# Changes to a minibinder against a DUF7053 domain-containing protein

The target was a DUF7053 domain-containing protein from Sordariomycetidae.

Target sequence: MSFLNSTSTMEPHSQLPDGVNREQGVGMLQDNDFFLSCDPHLSKYEAKGEVSEPKLPDSVTAQGPTLSYEVTDELENIPKGIWGSTVVSTYEFTNIEHGVFSRVKSPLGVVIDTRWEIKENDGGKLDLVQAAEISCSTVLMSLVKGRCEAGWGKIHAKMLERLQNEANGGAA

Starting binder: EPLTEEQEEEVMRELRKVYRSNLTVDFKLEVLDNSMEEFDLSDAALEEIEDMKEELREIKAAMQ

The two are predicted to dock like this:
Amino acid sequence: MSFLNSTSTMEPHSQLPDGVNREQGVGMLQDNDFFLSCDPHLSKYEAKGEVSEPKLPDSVTAQGPTLSYEVTDELENIPKGIWGSTVVSTYEFTNIEHGVFSRVKSPLGVVIDTRWEIKENDGGKLDLVQAAEISCSTVLMSLVKGRCEAGWGKIHAKMLERLQNEANGGAA
Amino acid sequence: EPLTEEQEEEVMRELRKVYRSNLTVDFKLEVLDNSMEEFDLSDAALEEIEDMKEELREIKAAMQ
Repeated sequence: MSFLNSTSTMEPHSQLPDGVNREQGVGMLQDNDFFLSCDPHLSKYEAKGEVSEPKLPDSVTAQGPTLSYEVTDELENIPKGIWGSTVVSTYEFTNIEHGVFSRVKSPLGVVIDTRWEIKENDGGKLDLVQAAEISCSTVLMSLVKGRCEAGWGKIHAKMLERLQNEANGGAA
Repeated sequence: EPLTEEQEEEVMRELRKVYRSNLTVDFKLEVLDNSMEEFDLSDAALEEIEDMKEELREIKAAMQ
């Protein structure tokens, strides 16, 4: 067995804005187009259809088919530069009772499995919960973790902004 | 933690994949630097990594 196979878990939480109900949060998480738009480096994406054998974790109870997207990110484009870095990843989404399960497969064998859920916290309010499991080579793990930490806050902010706008739109 | 010979060979195979990949030069250099700090590598492995870094620096200079 390869000793370089490495797994790391992270579970950031963000509290939903007041006035947002569970159905709004779940609906947002299950909106694949919106979910993909939260990627700050997104250049383009293409729906690839259903995955016939998704190999979902035992902890994931699917509420429908797994849908695949080919996603192109541009990590750096310098106007004067000769080269940018383009990364093509596969995003697979499977709806679950309180949100979405995503599997992101990136080059060099990086796989991030995430349960995105709306859960009630101890204070009776709703949280956006991201239970992520990162699998990749140990030589990449620190880079992948650093990128995730830098990027997840921005993704949460976009999701919370959408939910706040929905709450305000209902009031407006 | 000390590496076995097999473990070091695995590290070097993965670093060669990174080196040849579509990652930017700066990300490749960061992976190589982090690996030199994370793993207790032999002098031969460190020399190979320094050769990769030198070539990446030349590529970076030519791109500017």

All structures here were computed, and every statement about binding is a prediction drawn from a modelled interface, not a measurement.

## Round 1: N22T

N22T was predicted to be neutral, so the starting design remained the incumbent. The binder's Asn22, in the loop between its first two helices, had hydrogen-bonded to the backbone of the target's Thr86. Thr22 instead made a backbone-to-backbone hydrogen bond with the target's Gly84. One polar link may have made up for the other.

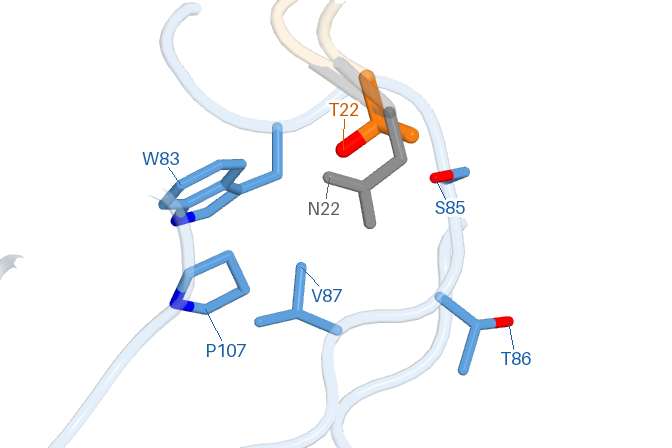
Close-up of N22T near the target's Trp83, Ser85, Thr86 and Val87, with the old side chain in gray, the new one in orange and target residues in blue. These views use one predicted model apiece and draw its polar contacts as dashes; a bond that most other predictions lack is treated as absent in the text.

## Round 2: E1S and S35T

Together, E1S and S35T were predicted to strengthen binding, and the pair became part of the incumbent. The binder's N-terminal residue had no lasting target contact as either glutamate or serine. In helix 2, Thr35 only grazed the target's Val139, as Ser35 had, while the binder's Leu15 and Phe39 stopped packing against that valine. These contacts did not explain the gain, and neither change was tried alone.

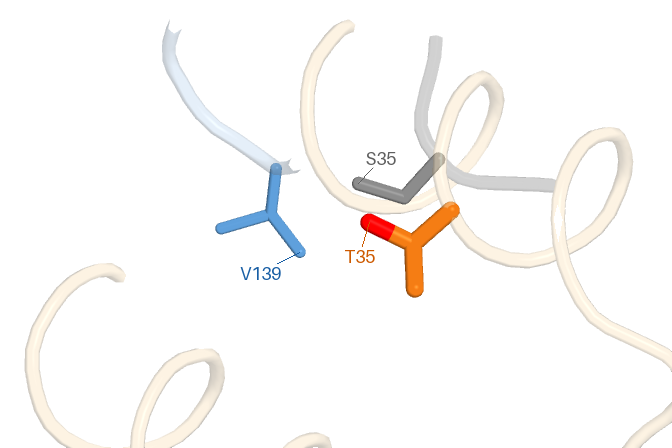
S35T beside the target's Val139.

## Round 3: L23M and A62R

The combination of L23M and A62R was predicted to be beneficial and was carried forward. The binder's loop residue Leu23 had rested against the target's Trp83 and Leu108. Met23 kept those partners and also reached Ile82 and Leu140, although the binder's Asn22 lost a hydrogen bond to the target's Ser85. Position 62, in helix 3, made no consistent contact before or after.

A longer, flexible methionine plausibly fitted this hydrophobic patch more fully, but its contribution could not be separated from that of Arg62.

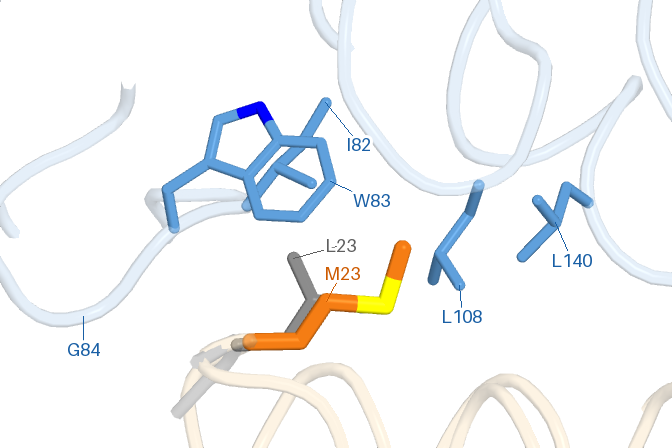
L23M among the target's Ile82, Trp83, Gly84, Leu108 and Leu140.

## Round 4: E38L

With E38L, the design was predicted to bind better, making it the new incumbent. Position 38 in the binder's helix 2 brushed the target's Thr138 both as glutamate and as leucine, so no added contact accounted for the improvement. Possibly a medium-sized, uncharged side chain was easier to accommodate at this edge than a carboxylate, which needs water or a polar partner.

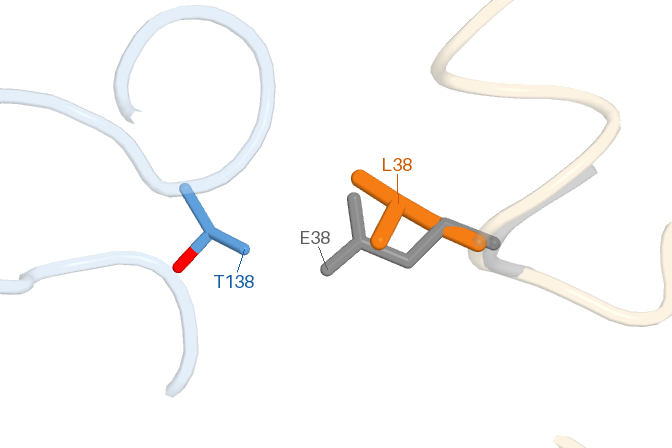
E38L next to the target's Thr138.

## Round 5: F27S

F27S was predicted to weaken binding severely and was dropped. In the incumbent, Phe27 of helix 2 lay against the target's Ile82, Leu143 and Arg147, bridging a loop and a helix. The serine variant could not be placed on the target with confidence. A small hydroxyl side chain cannot cover the surface that an aromatic ring does, which suggested that Phe27 was a hydrophobic anchor.

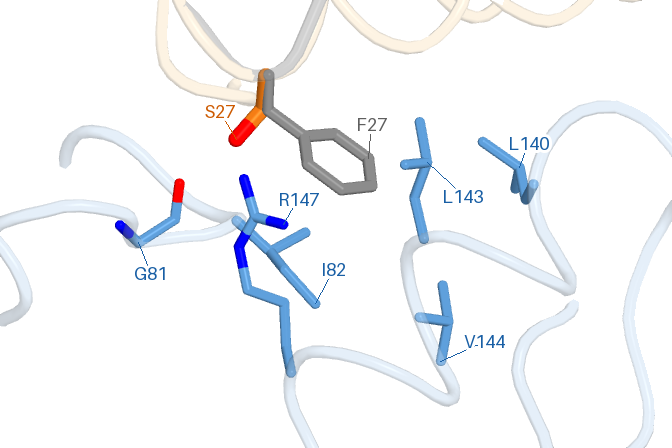
F27S, with the variant laid onto the earlier design's pose, near the target's Ile82, Leu143 and Arg147.

## Round 6: V18W and T35L

Pairing V18W with T35L was predicted to be strongly deleterious, and the incumbent stood. Val18 in the binder's helix 1 had packed against the target's Leu140, whereas Trp18 spread across Leu108, Ser137, Val139 and Leu140. In helix 2, Leu35 pressed on the target's Val139, which Thr35 had only skimmed. The binder's Leu38 also met Val139, and its Asn34 hydrogen-bonded to that residue's backbone.

However, the binder's Met23 lost the target's Ile82, and its Val31 lost Val139 and Leu143. The extra bulk may have pushed established contacts apart, though either change could have been responsible.

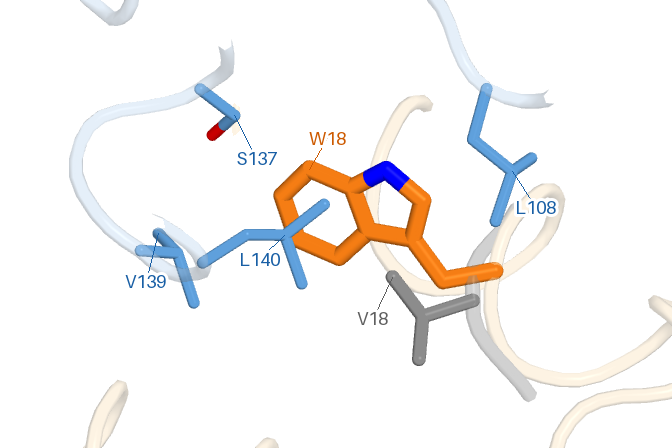
V18W against the target's Leu108, Ser137, Val139 and Leu140.

## Round 7: R57E

The charge reversal R57E was predicted to leave binding about the same and was not kept. Position 57 lay in the binder's helix 3, where neither arginine nor glutamate had a persistent contact with the target. That probably explained why the sign of the charge mattered so little.

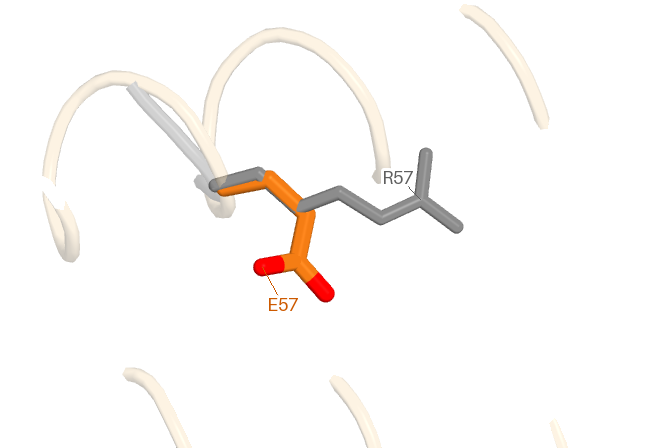
R57E, with no target residue close enough to be drawn.

## Round 8: L15V and V18A

L15V and V18A, both in helix 1, were predicted to be neutral as a pair, leaving the incumbent in place. Val15 grazed the target's Val139 much as Leu15 had. Ala18 gave up the packing of Val18 against the target's Leu140 and only lightly touched Leu108. Elsewhere, the binder's Val31 lost its packing on Val139, while its Asn34 gained a hydrogen bond to that residue's backbone. Smaller side chains seemed tolerable here, perhaps helped by the new polar contact.

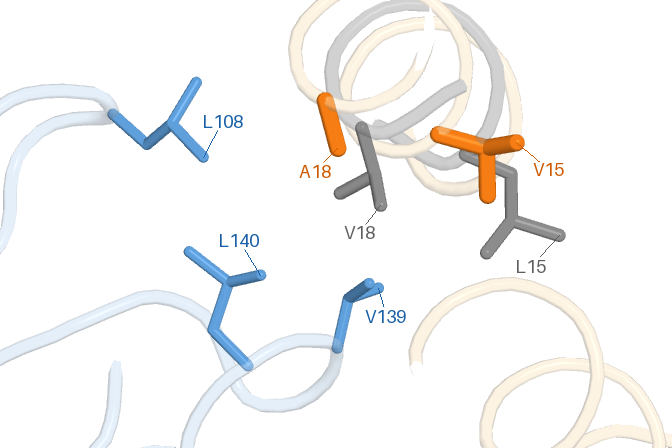
V18A and L15V near the target's Leu108, Val139 and Leu140.

## Round 9: T24S and F27K

The variant carrying T24S and F27K was predicted to bind far worse and was discarded. The binder's loop residue Thr24 had hydrogen-bonded to the backbone of the target's Gly81, paired backbone to backbone with Ile82, and packed against Trp83. Phe27 had covered the target's Ile82, Leu143 and Arg147. With both replaced, no reliable binding arrangement emerged.

Serine retains threonine's hydroxyl but lacks its methyl group, while lysine would put a positive charge near hydrophobic residues and Arg147. Given the result for F27S, losing the ring might have been enough, so the effect of T24S remained unknown.

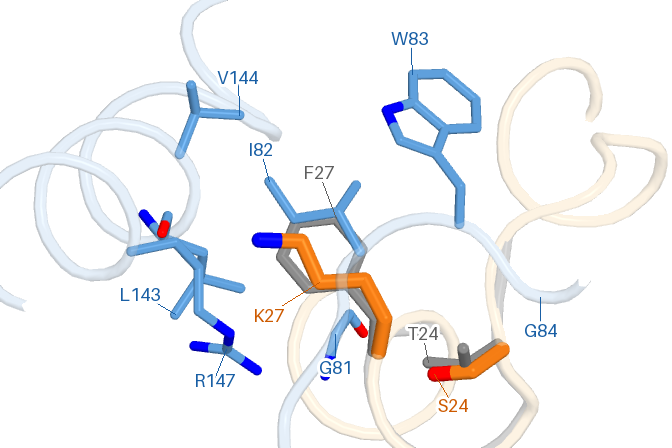
F27K and T24S, with the variant laid onto the earlier design's pose, near the target's Gly81, Ile82, Trp83, Leu143 and Arg147.

## Round 10: L15K and E30R

A large predicted weakening of binding followed L15K and E30R, and neither was retained. Lys15 in helix 1 packed against the target's Val139, which Leu15 had only brushed. In helix 2, Glu30 had rested on the target's Leu143 and formed a salt bridge with Arg147. Arg30 kept the packing but lost the bridge.

The surrounding contacts shifted too. The binder's Val18, Met23 and Phe27 picked up the target's Leu108, Val87 and Leu140, respectively. Meanwhile its Ser21 left Leu108, Met23 left Ile82, and Asn22 lost its backbone hydrogen bond with Gly84. Turning an attractive charge pair into a repulsive one was a likely cause, but a lysine against hydrophobic Val139 could also have hurt.

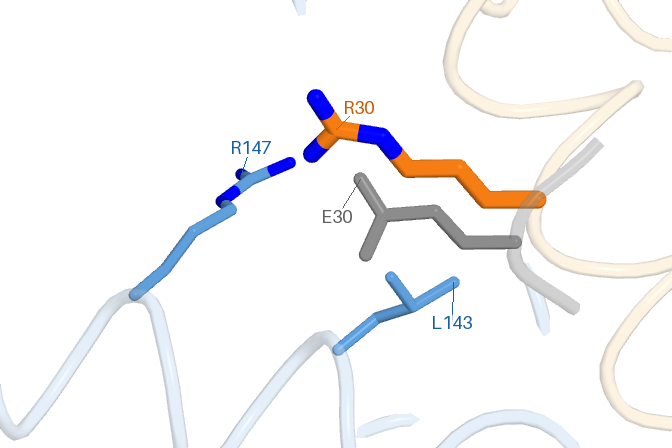
E30R beside the target's Leu143 and Arg147.

## Round 11: A44E

A44E was predicted to have a neutral effect, and the incumbent was unchanged. Neither alanine nor glutamate at this position in the binder's helix 3 engaged the target in any sustained way. As with position 57, altering charge outside the interface appeared to make little difference.

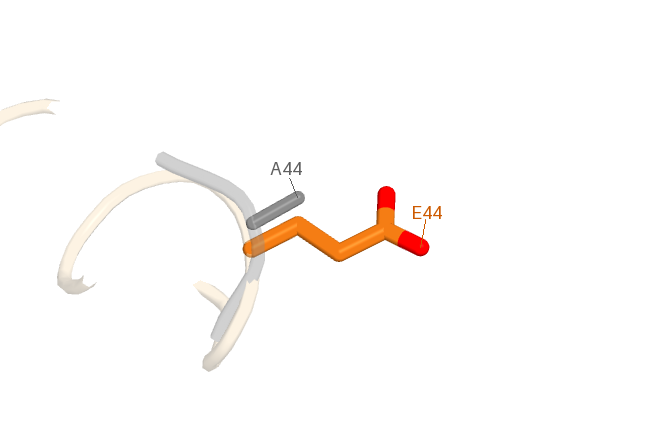
A44E, with no target residue near enough to appear.

## Round 12: S21P

Binding was predicted to weaken sharply with S21P, so the change was set aside. The binder's Ser21 had packed against the target's Leu108, but Pro21 held no stable contact. Further along the same loop, Asn22 lost its hydrogen bond to the backbone of the target's Thr86, and Met23 lost Leu140. New packing of the binder's Arg20 on Leu108 and Phe27 on Leu140 did not compensate.

Proline restricts backbone angles and has no amide hydrogen to donate. It probably reshaped the loop, which would explain why its neighbors were affected.

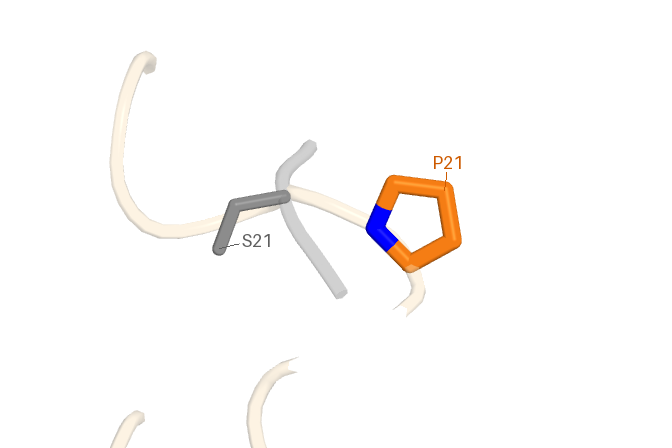
S21P, with the old binder laid onto the new pose and no target residue close enough to be drawn.

## Round 13: E10D

Shortening the side chain with E10D was predicted to be neutral, and the incumbent kept its glutamate. Glu10 in helix 1 had hydrogen-bonded to the target's Ser2 and packed against Phe3 and Leu4. Asp10 lost the hydrogen bond and made only glancing contact with the two hydrophobic residues, while the binder's Leu15 gained packing on the target's Val139. The contacts of Glu10 with the target's N-terminal segment apparently contributed little.

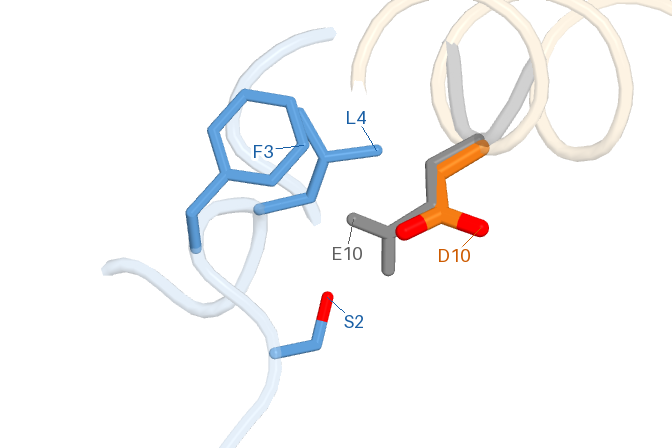
E10D near the target's Ser2, Phe3 and Leu4.

## Round 14: E14K and M23R

E14K combined with M23R was predicted to be highly deleterious and went no further. Glu14 in helix 1 had leaned on the target's Leu4, and Met23 had nestled among its Ile82, Trp83, Leu108 and Leu140. The modelling gave the variant no dependable position on the target. Burying arginine's charge in a hydrophobic patch that had accepted leucine and methionine seemed the likelier problem, although the two changes were not separated.

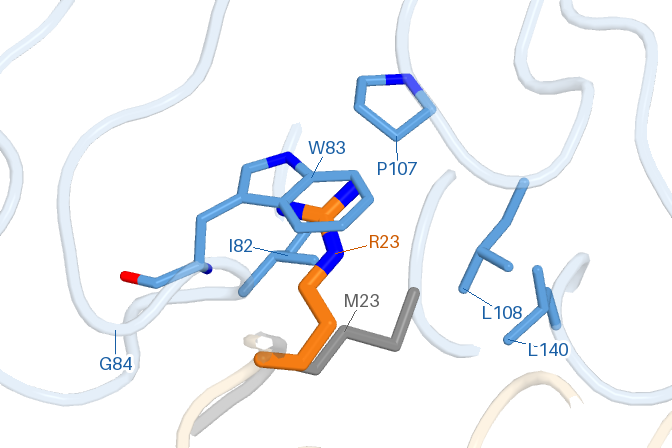
M23R, with the variant laid onto the earlier design's pose, among the target's Ile82, Trp83, Leu108 and Leu140.

## Round 15: K17S and L38F

With K17S and L38F, the design was predicted to bind worse, and the incumbent held. Position 17 in helix 1 only skimmed the target's Leu108, whether lysine or serine. Phe38 packed against the target's Thr138 more fully than Leu38 had, so closer contact brought no overall benefit. The rigid ring may have suited this edge poorly, or losing lysine may have cost helix 1 some stability. The contacts did not settle the question.

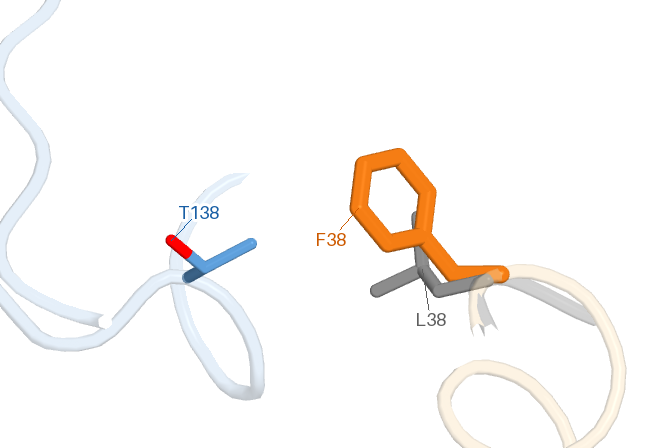
L38F against the target's Thr138.

## Round 16: E10K

E10K was predicted neither to strengthen nor to weaken binding appreciably, and it was not adopted. Like aspartate before it, Lys10 lost the glutamate's hydrogen bond to the target's Ser2 and only brushed Phe3 and Leu4. Since both a shorter side chain and an opposite charge were tolerated, this position in helix 1 appeared to be permissive.

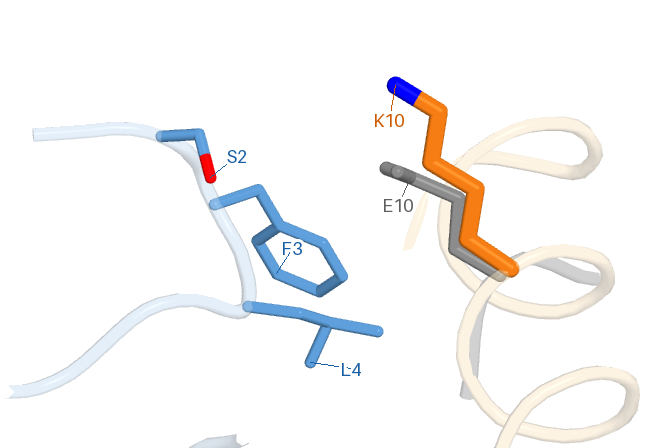
E10K alongside the target's Ser2, Phe3 and Leu4.

## Round 17: L15F

On its own, L15F was predicted to weaken binding greatly, and leucine stayed. Phe15 in helix 1 packed against the target's Val139, where Leu15 had made only light contact. At the same time, the binder's Val31 lost Val139, its Asn34 lost a hydrogen bond to the target's Ser142, and its Phe39 came away from Phe3.

The ring may have crowded the space beside Val139 and displaced helix 2. That reading fitted the other variants at position 15: the smaller valine had appeared in a neutral pair, and the longer lysine in a strongly deleterious one.

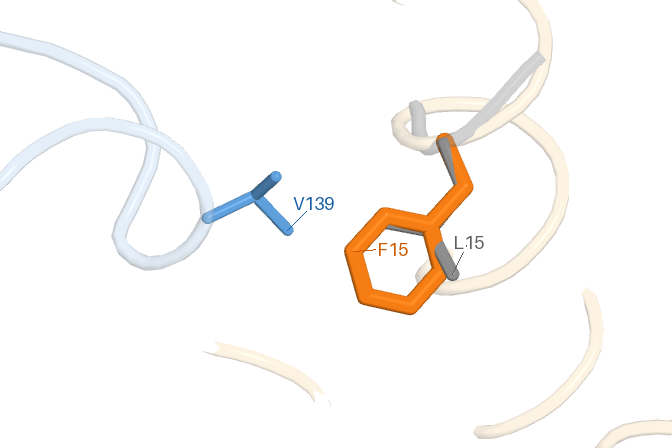
L15F beside the target's Val139.

## Round 18: E14S

The predicted effect of E14S was neutral, so it did not enter the incumbent. Glu14 in helix 1 had packed against the target's Leu4, while Ser14 only grazed Leu4, Ser137 and Val139. Neither the length nor the charge of glutamate seemed necessary here. This added some support to M23R as the main problem in round 14, though lysine at position 14 was never tried alone.

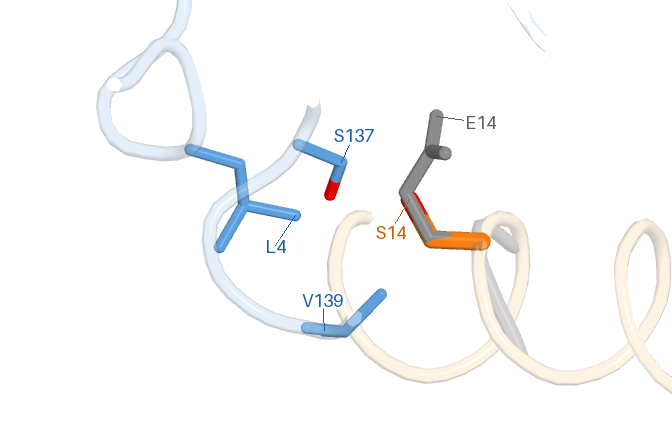
E14S near the target's Leu4, Ser137 and Val139.

## Round 19: E30V

E30V was predicted to be severely deleterious and was rejected. Glu30 in helix 2 had laid its side chain against the target's Leu143 and formed a salt bridge with Arg147, whereas the valine variant yielded no trustworthy docked structure. Valine cannot pair with arginine, and its short, branched shape is less favorable in a helix. The variant containing Arg30 had also fared badly despite keeping the Leu143 contact, so the salt bridge was probably important.

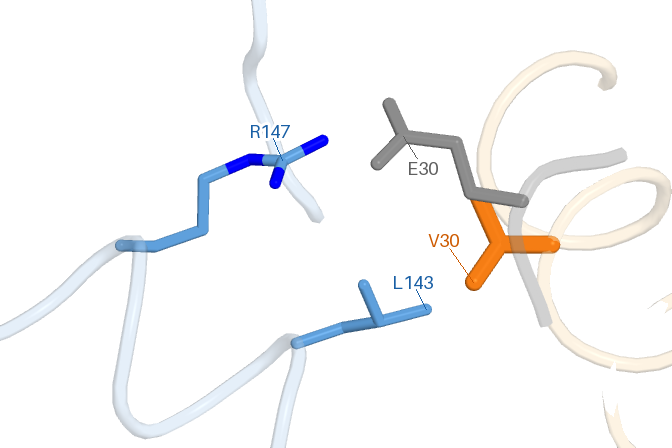
E30V, with the variant laid onto the earlier design's pose, near the target's Leu143 and Arg147.

## The best design and what the predictions favored

The best design was the incumbent from round 4, carrying E1S, L23M, S35T, E38L and A62R. It was predicted to bind far better than the starting design, with a confidently modelled interface.

Final binder: SPLTEEQEEEVMRELRKVYRSNMTVDFKLEVLDNTMELFDLSDAALEEIEDMKEELREIKARMQ

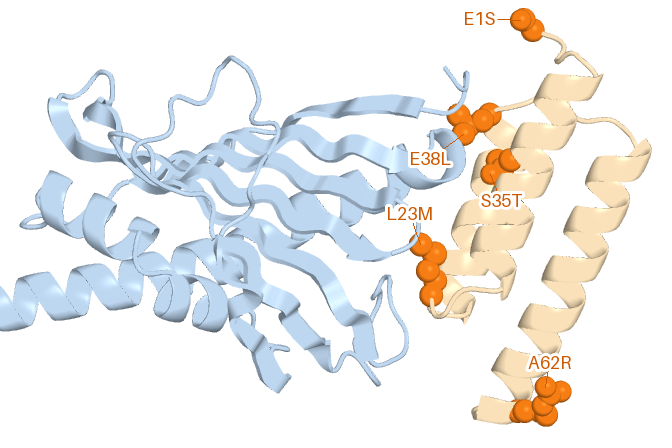
The whole final complex, with the target in pale blue, the binder in pale orange and side chains that differ from the start as orange spheres.

The predictions favored a hydrophobic center on the binder: a flexible, nonpolar residue such as Met23 against the target's Ile82, Trp83, Leu108 and Leu140, and aromatic Phe27 against Ile82, Leu143 and Arg147. Beside these, they favored acidic Glu30 as a partner for the target's Arg147. They also favored preserving the shape of the binder's loop from Ser21 to Thr24, which hydrogen-bonded to the target's backbone at Gly81, Ile82, Gly84 and Thr86.

Around that center, the binder's Val31 and Asn34 met the target helix running through Val139, Ser142 and Leu143, while its Leu3, Gln7, Val11 and Phe39 held the target's N-terminal segment. These binder residues were never varied, so their importance could only be inferred from contacts. Leucine was preferred to glutamate at binder position 38, whereas positions 10, 14, 44 and 57 tolerated the single changes tried.

The predictions argued against proline at binder position 21, losing the ring at 27 or the acid at 30, and phenylalanine at 15. Less certainly, because the changes came in pairs, they disfavored a charge at 23 and extra bulk at 18, 35 or 38. Near the target's Val139, they favored modest side chains that left the neighboring contacts intact.